# Design review: a nanobody against ribosomal protein uL29

The site on large ribosomal subunit protein uL29, from a Patescibacteria bacterium, posed a problem of mixed chemistry. Its helices carry hydrophobic side chains among acidic and basic ones, so a binder has to cover the nonpolar surface while leaving the nearby charges either paired or exposed to water.

Target sequence: MKSKDKKALHEMTVADLNKKLAELELSFAKAQMEKRVGKLTDRRTGSKLADDIARVKTVIRMKEMEA

Starting nanobody (VHH, 126 residues): QVQLQESGGGLVQAGGSLRLSCAASGGISSIDAMAWFRQAPGKAREFAAGIGSPSGSTDYEDSVKGRFTISRDNAKNTMYLQMNSLKPEDTAVYYCAAARYFYSFSLRDADPDYYWGKGTQVTVSS

The predicted pose of the binder on its target:
């Protein structure tokens, strides 16, 4: 995830962040299942998605603590 | 241990419809994502459709968009694939897959629990 996209997360509502999280989690599951069957061409895709998921969860938690 | 059981496969004429079901059991109270993969004769097993929880976010391979609809009944831990406007190219063994990976604090260190069904044959005749 690019630096400008990381900064944009802090401007999103919790509802929008939860939607983003759901999309990333499904993408992670797809990537891991595809890796298991030998389909995934970029073996780092799962790690990249895991980092993005962790980042989004952190922002959600920060916003929930501010409420 | 999670067990996945597919049903609903069969033989159908081109243009027809089938509804696949995948029931999850085995004492796991939550599953983070479920998907359908398919394997056509002589080809690798490939993603067809997936659904995440709890939002119900969905994803489809381009060749099935608009024809297939994935859904999930979270209360029953059952996933469905409604397949409309079937083509001979859709002929494949369809496998249910499930993932449970959010029980750990970090996905990098998660013990990935991936479960696969035995598959159900879908045959679409011309």
């Amino acid at each position: 995830m690019k630096s400008k996209d990381k900064k944009a997360l802090h401007e999103m509502t919790v509802a929008d962040l939860n939607k983003k999280l759901a999309e990333l989690e499904l993408s992670f599951a797809k990537a891991q299942m595809e890796k298991r069957v030998g389909k995934l061409t970029d073996r780092r895709t799962g790690s990249k998605l895991a980092d993005d998921i962790a980042r989004v969860k952190t922002v959600i938690r920060m916003k929930e603590m501010e409420a | 241990q999670v067990q996945l059981q597919e049903s609903g496969g069969g033989l159908v004429q081109a243009g027809g419809s089938l509804r696949l079901s995948c029931a999850a059991s085995g004492g796991i109270s939550s599953i983070d994502a479920m998907a359908w993969f398919r394997q056509a004769p002589g080809k690798a097993r490939e993603f067809a459709a997936g659904i995440g929880s709890p939002s119900g976010s969905t994803d489809y391979e381009d060749s099935v968009k608009g024809r297939f609809t994935i859904s999930r009944d979270n209360a029953k831990n059952t996933m469905y694939l409604q397949m409309n406007s079937l083509k001979p190219e859709d002929t494949a063994v369809y496998y249910c897959a499930a993932a449970r990976y959010f029980y750990s604090f970090s996905l990098r260190d998660a013990d990935p629990d991936y479960y696969w069904g035995k598959g159900t044959q879908v045959t679409v005749s011309s």

All structures and binding changes here were computed by a structure prediction model, not measured. Numbering is sequential along each chain and follows no antibody scheme.

In the starting model, binder A35, F37, A97, Y114 and W116 surrounded target M33, while binder Y101 and L107 lay against target F28. Salt bridges joined binder E46, D59 and R108 to target K39, K30 and D51, respectively. Each candidate made one edit to the running best, initially the starting nanobody, and only edits predicted to improve binding were carried forward.

## 1. S to I at position 53

S to I at position 53 was expected to leave binding as it was. Neither side chain at this CDR2 position kept up a contact with the target, so the added hydrophobic surface had no evident partner.

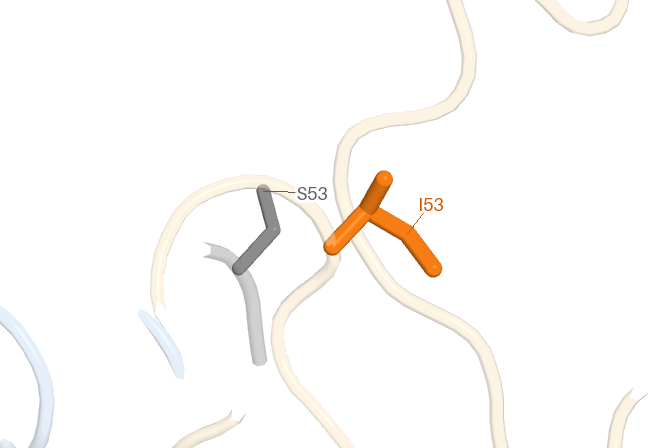
S to I at position 53, with the old side chain gray and the new one orange; target residues, blue in the close-ups, are too distant to appear here. These views use one predicted model apiece and draw its polar contacts as dashes; the text counts only contacts that most of the models share.

## 2. I to F at position 51

The candidate with I to F at position 51 was predicted to perform worse than the running best. The CDR2 isoleucine had only grazed target L26, and with phenylalanine the binder could not be placed reliably. The larger ring may have disturbed the packing that supports the loop.

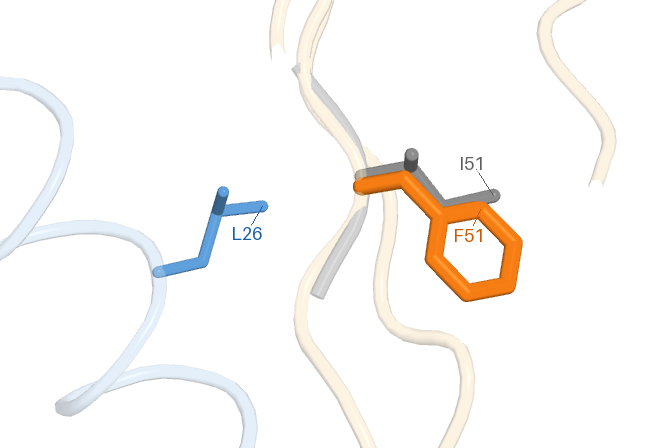
I to F at position 51, with target L26.

## 3. S to R at position 57

Swapped into the running best, S to R at position 57 did not appreciably alter predicted binding. The CDR2 serine had rested against target A22. Arginine kept that contact, reached target E23 and L26, and formed a salt bridge with E23. The cost of ordering and partly desolvating a flexible, charged side chain may have offset those gains.

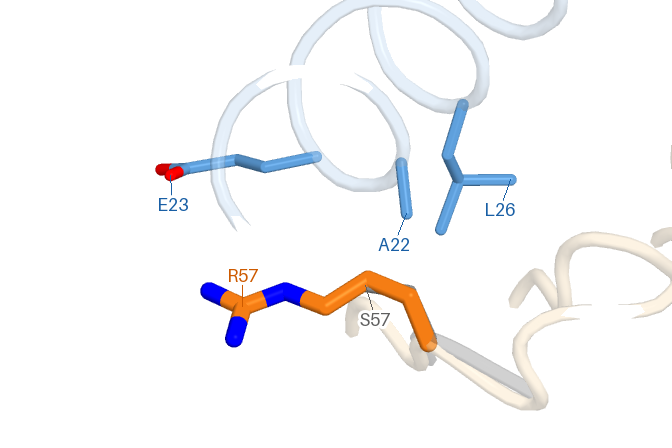
S to R at position 57, with target A22, E23 and L26.

## 4. G to L at position 52

The modelled complex bearing G to L at position 52 was likely looser than that of the running best. Glycine had sat in CDR2 just within reach of target L26, whereas leucine left the binding geometry uncertain. The loop may need either the small size of glycine or its backbone freedom.

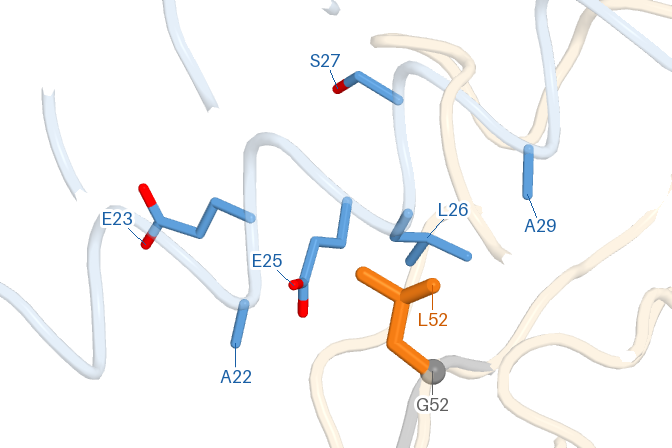
G to L at position 52, overlaid on the earlier pose, with target residues including E25, L26 and A29.

## 5. A to Y at position 97

A to Y at position 97 was expected to weaken binding. Alanine, at the base of CDR3, had formed part of the pocket around target M33, and the tyrosine candidate gave no dependable complex. A large ring probably took up room that the methionine needed.

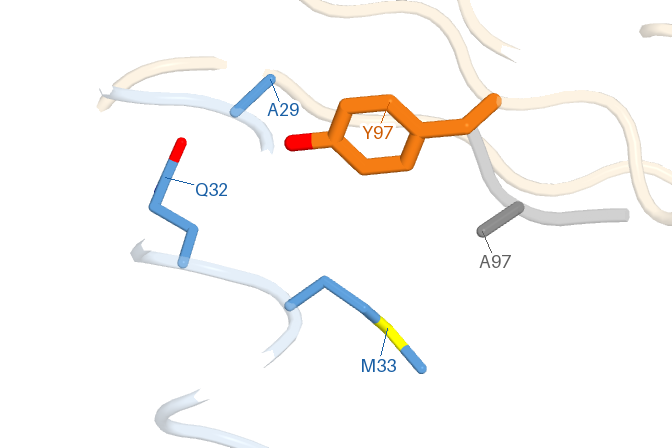
A to Y at position 97, with target A29, Q32 and M33.

## 6. S to G at position 57

With S to G at position 57, the binder was predicted to perform on a par with the running best. Serine's packing against target A22 gave way to glancing contact with A22 and L26, and binder W116 lost its contact with target M33. The serine side chain had apparently contributed little.

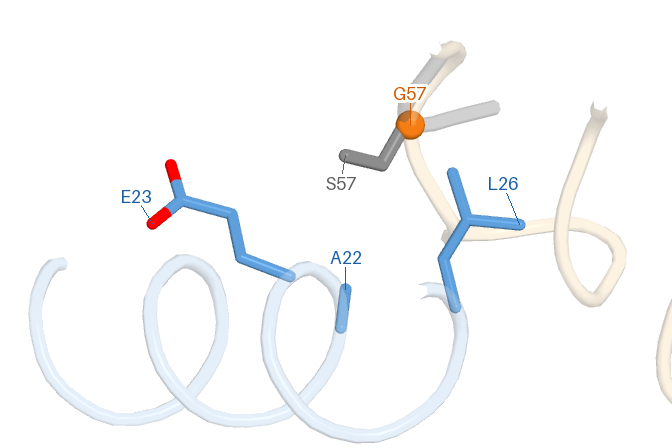
S to G at position 57, with target A22, E23 and L26.

## 7. Y to R at position 101

Introducing Y to R at position 101 impaired predicted binding. The CDR3 tyrosine had covered target F28 and A29 and made a hydrogen bond to the backbone of target E25. With arginine, no trustworthy arrangement emerged. A flexible, charged side chain was plausibly a poor substitute for a ring on this nonpolar patch.

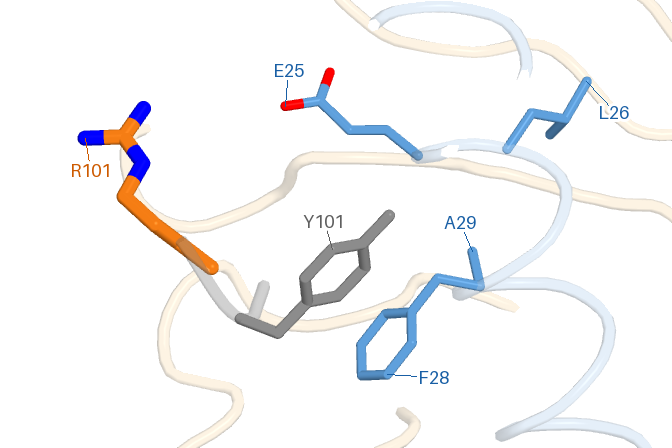
Y to R at position 101, overlaid on the earlier pose, with target E25, L26, F28 and A29.

## 8. S to Y at position 57

The modelled complex bearing S to Y at position 57 was likely tighter, and this candidate became the running best. Where serine had met only target A22, tyrosine spread across A22, E23 and L26. Binder R108 also gained contact with target S47.

Arginine had reached the same residues from position 57 without benefit. This suggested that the kind of surface mattered: a rigid ring can cover alanine, leucine and the carbon chain of glutamate with less loss of flexibility.

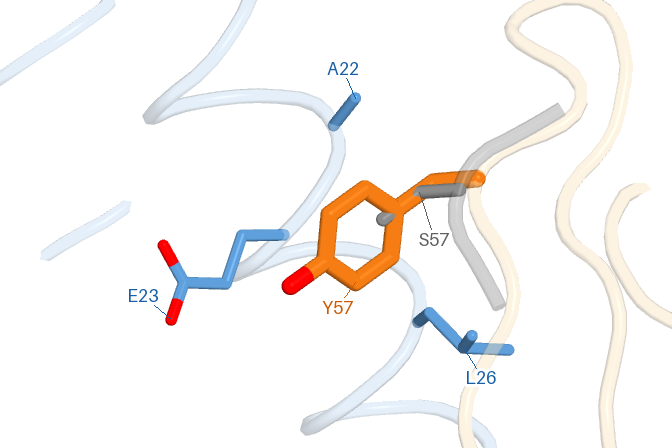
S to Y at position 57, with target A22, E23 and L26.

## 9. A to S at position 98

A to S at position 98 was expected to weaken binding greatly. This CDR3 alanine had only brushed target M33, yet serine left the binder without a reliable placement. So light a contact did not explain so large a loss, although a polar hydroxyl might have unsettled the base of the loop.

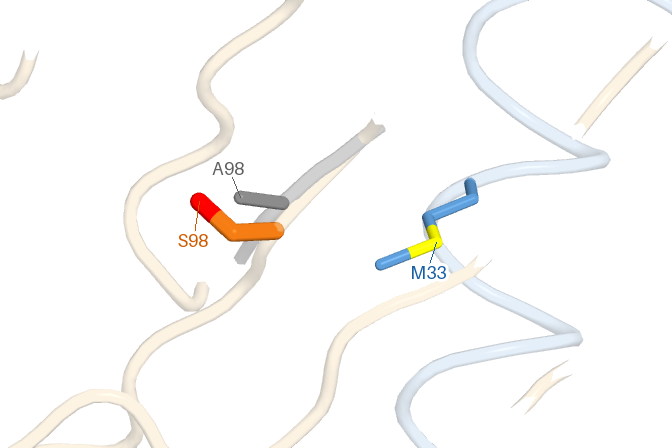
A to S at position 98, with target M33.

## 10. D to S at position 59

The candidate with D to S at position 59 was predicted to perform about as well as the running best. This CDR2 residue traded its salt bridge with target K30 for packing against target L26, while binder E46 gained a salt bridge with target K39. The pairing with K30 seemed dispensable, perhaps because the new contacts compensated.

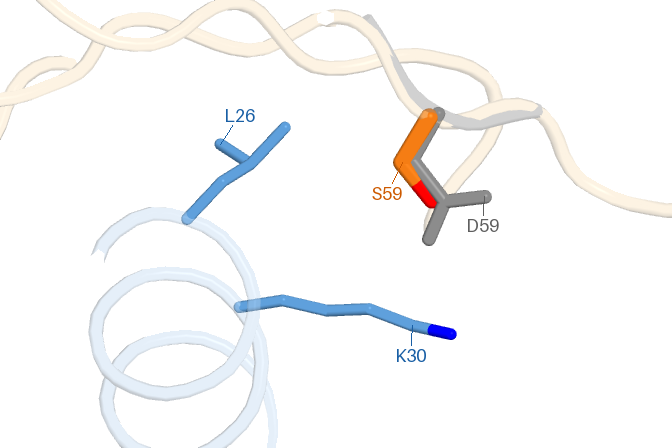
D to S at position 59, with target L26 and K30.

## 11. P to R at position 54

Swapped into the running best, P to R at position 54 boosted predicted binding and was carried forward. Neither residue held a steady contact with the target, but nearby binder Y57 gained a hydrogen bond to target E23. The benefit may have been indirect, with the removal of proline letting CDR2 settle differently.

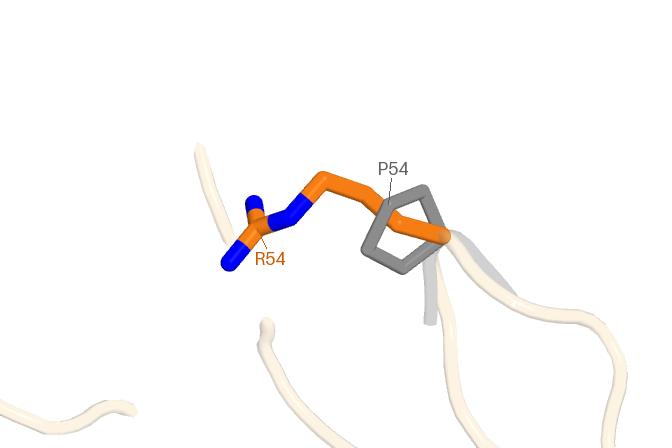
P to R at position 54, with no target residue near enough to draw.

## 12. Y to N at position 103

The modelled complex bearing Y to N at position 103 was likely no different in strength from that of the running best. The CDR3 tyrosine had made a hydrogen bond to target K57, while asparagine made no lasting contact. That bond was apparently worth little, as is common where water can stand in for a partner.

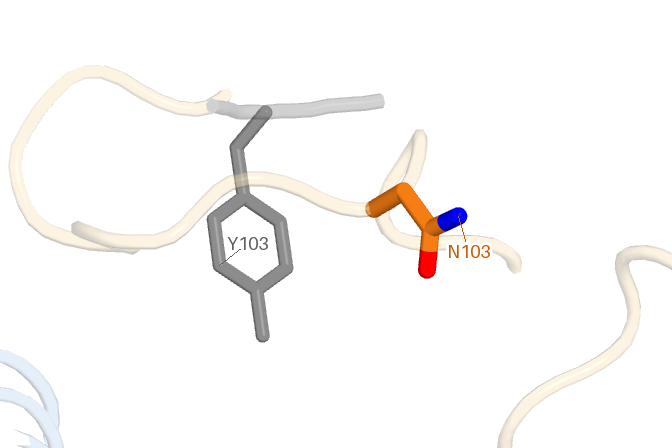
Y to N at position 103, with the old binder overlaid on the new pose and no target residue near enough to draw.

## 13. A to H at position 99

A to H at position 99 was expected to weaken binding. Alanine had barely reached target M33, whereas histidine at this CDR3 position packed against target F28, A29 and Q32. Binder Y114 also gained a hydrogen bond to target R36.

However, binder Y101 lost contact with target A29, binder L107 lost target F28, and binder Y57 lost its hydrogen bond to target E23. Histidine seemed to have won its contacts by displacing better-suited neighbors.

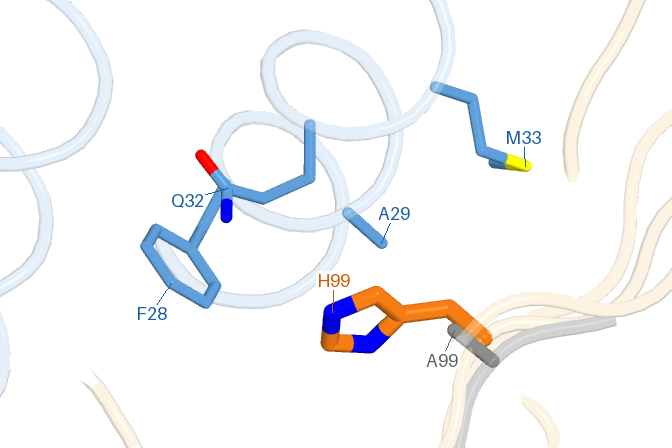
A to H at position 99, with target F28, A29, Q32 and M33.

## 14. Y to F at position 101

With Y to F at position 101, the binder was predicted to perform on a par with the running best. Both rings lay against target F28 and A29. Taken with the arginine result, this suggested that the ring did the useful work and the hydroxyl was optional.

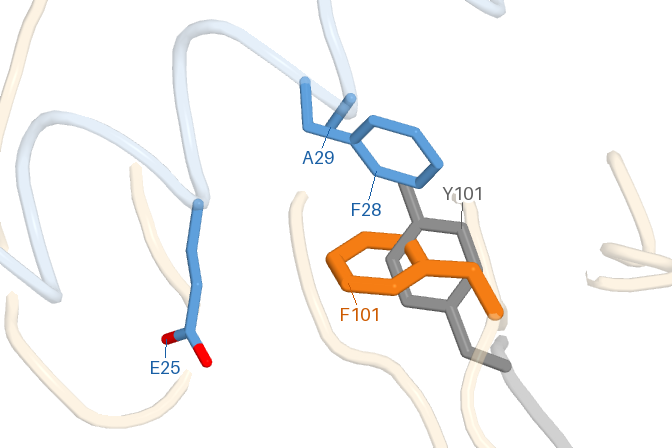
Y to F at position 101, with target E25, F28 and A29.

## 15. Y to G at position 57

Introducing Y to G at position 57 severely impaired predicted binding. Tyrosine's packing across target A22, E23 and L26 and its hydrogen bond to E23 dwindled to a faint touch on L26. Binder R108 also lost contact with target S47. A new salt bridge from binder R54 to target E25 and packing of binder P112 against target F28 did not compensate.

Glycine had been harmless in place of serine, but here it removed a ring on which the improved interface had apparently come to depend.

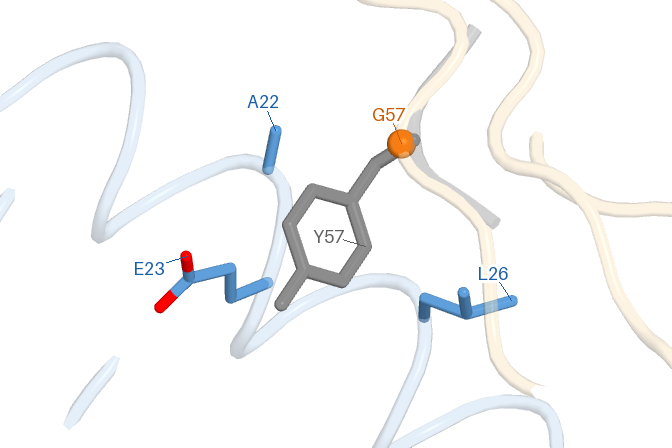
Y to G at position 57, with target A22, E23 and L26.

## 16. F to I at position 105

The modelled complex bearing F to I at position 105 was likely about as tight as that of the running best. Neither residue at this CDR3 position engaged the target consistently, so exchanging one hydrophobic shape for another probably changed little at the interface.

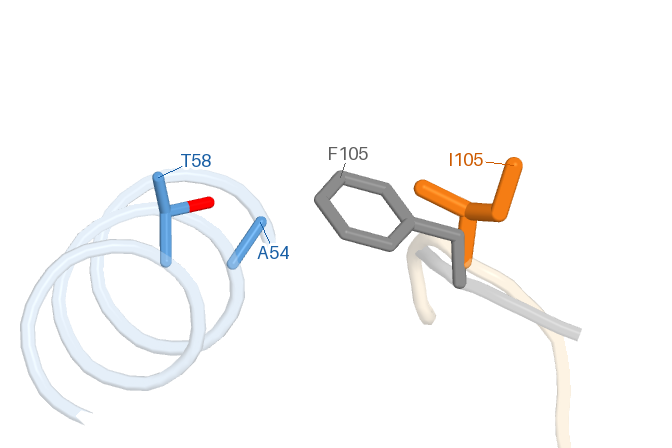
F to I at position 105, with target A54 and T58.

## 17. I to T at position 28

I to T at position 28 was expected to improve binding, and the edit joined the running best. This CDR1 position had no stable target contact before or after, and binder Y57 lost its hydrogen bond to target E23. The contacts did not explain the gain, though the result suggested that this bond was not essential.

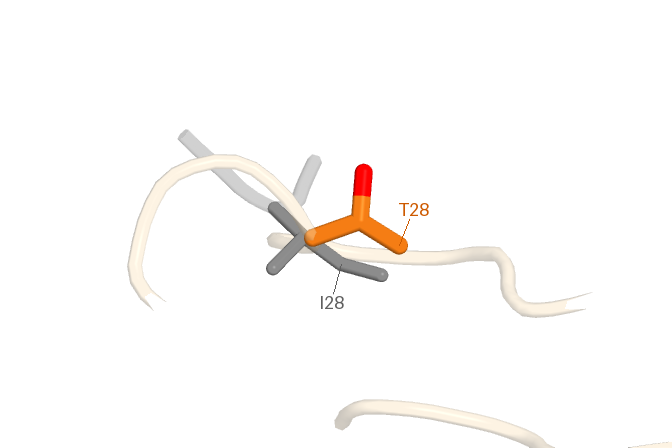
I to T at position 28, with no target residue near enough to draw.

## 18. Y to K at position 101

The candidate with Y to K at position 101 was predicted to perform worse than the running best. Lysine gave up tyrosine's packing against target F28 and A29 and found no steady partner. Binder L107 also came away from target F28, and binder Y103 lost its hydrogen bond to target K57. As with arginine, a flexible cation appeared unsuited to this patch.

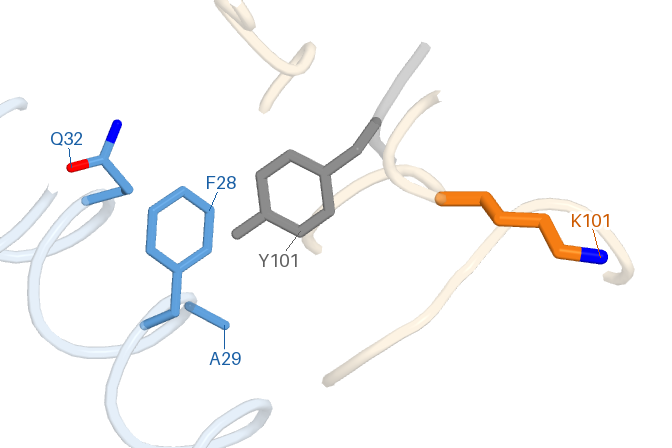
Y to K at position 101, with target F28, A29 and Q32.

## 19. Y to W at position 114

Swapped into the running best, Y to W at position 114 sharply impaired predicted binding. The CDR3 tyrosine had fitted against target Q32, M33 and R36, while the tryptophan candidate could not be positioned with confidence. The broader indole may have been too large for the rim of the pocket around target M33.

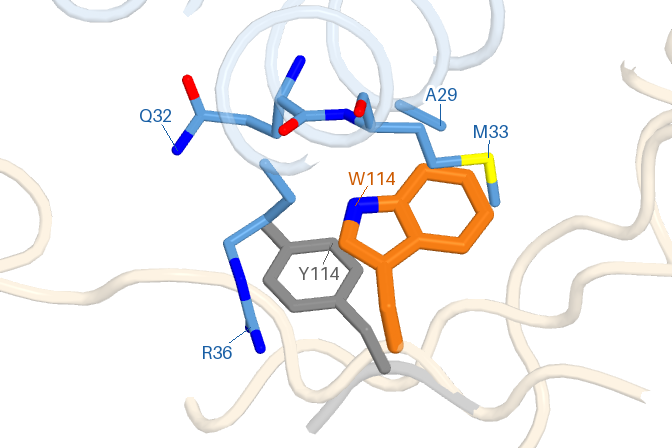
Y to W at position 114, overlaid on the earlier pose, with target A29, Q32, M33 and R36.

## The resulting design

Candidate 17 was the best overall, combining S to Y at position 57, P to R at position 54 and I to T at position 28. It was predicted to bind far better than the starting nanobody, with moderate confidence in the modelled interface.

Final sequence: QVQLQESGGGLVQAGGSLRLSCAASGGTSSIDAMAWFRQAPGKAREFAAGIGSRSGYTDYEDSVKGRFTISRDNAKNTMYLQMNSLKPEDTAVYYCAAARYFYSFSLRDADPDYYWGKGTQVTVSS

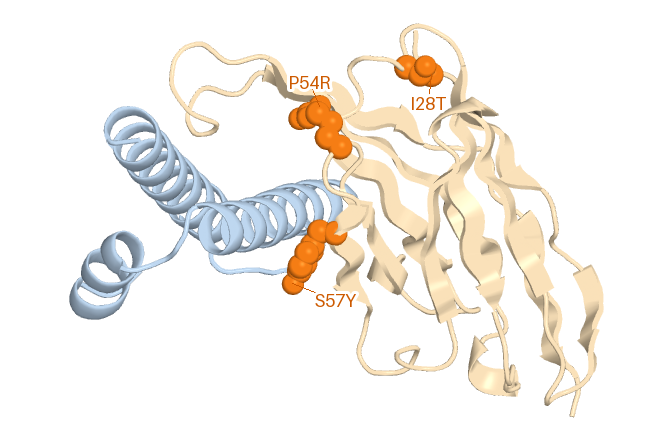
The final complex, with the target pale blue, the binder pale orange and the side chains that differ from the start as orange spheres.

## What this target wants from a binder

The predictions favored a close-fitting hydrophobic pocket for target M33, built from the binder's small A35 and A97 and aromatic F37 and Y114. Beside it, framework residues F37, R45 and W116 covered target V37, and binder F47 lay against target K30 and E34. Binder L107 met target F28, A50 and I53, while binder R108 paired with target D51. Of these binder positions, only 97 and 114 were probed by edits.

The predictions also favored aromatic rings on two other patches: tyrosine at binder position 57 over target A22, E23 and L26, and tyrosine or phenylalanine at position 101 over target F28 and A29. Individual polar contacts seemed to matter less, since adding a salt bridge at position 57, or removing the polar links at 59 or 103, left predicted binding about the same. Binder R54 and T28 were preferred without steady target contact, for reasons that remained uncertain.

The changes to avoid, on these predictions, were extra bulk at binder positions 51, 52, 97, 99 and 114, serine at 98, a positive charge at 101, and loss of the ring at 57.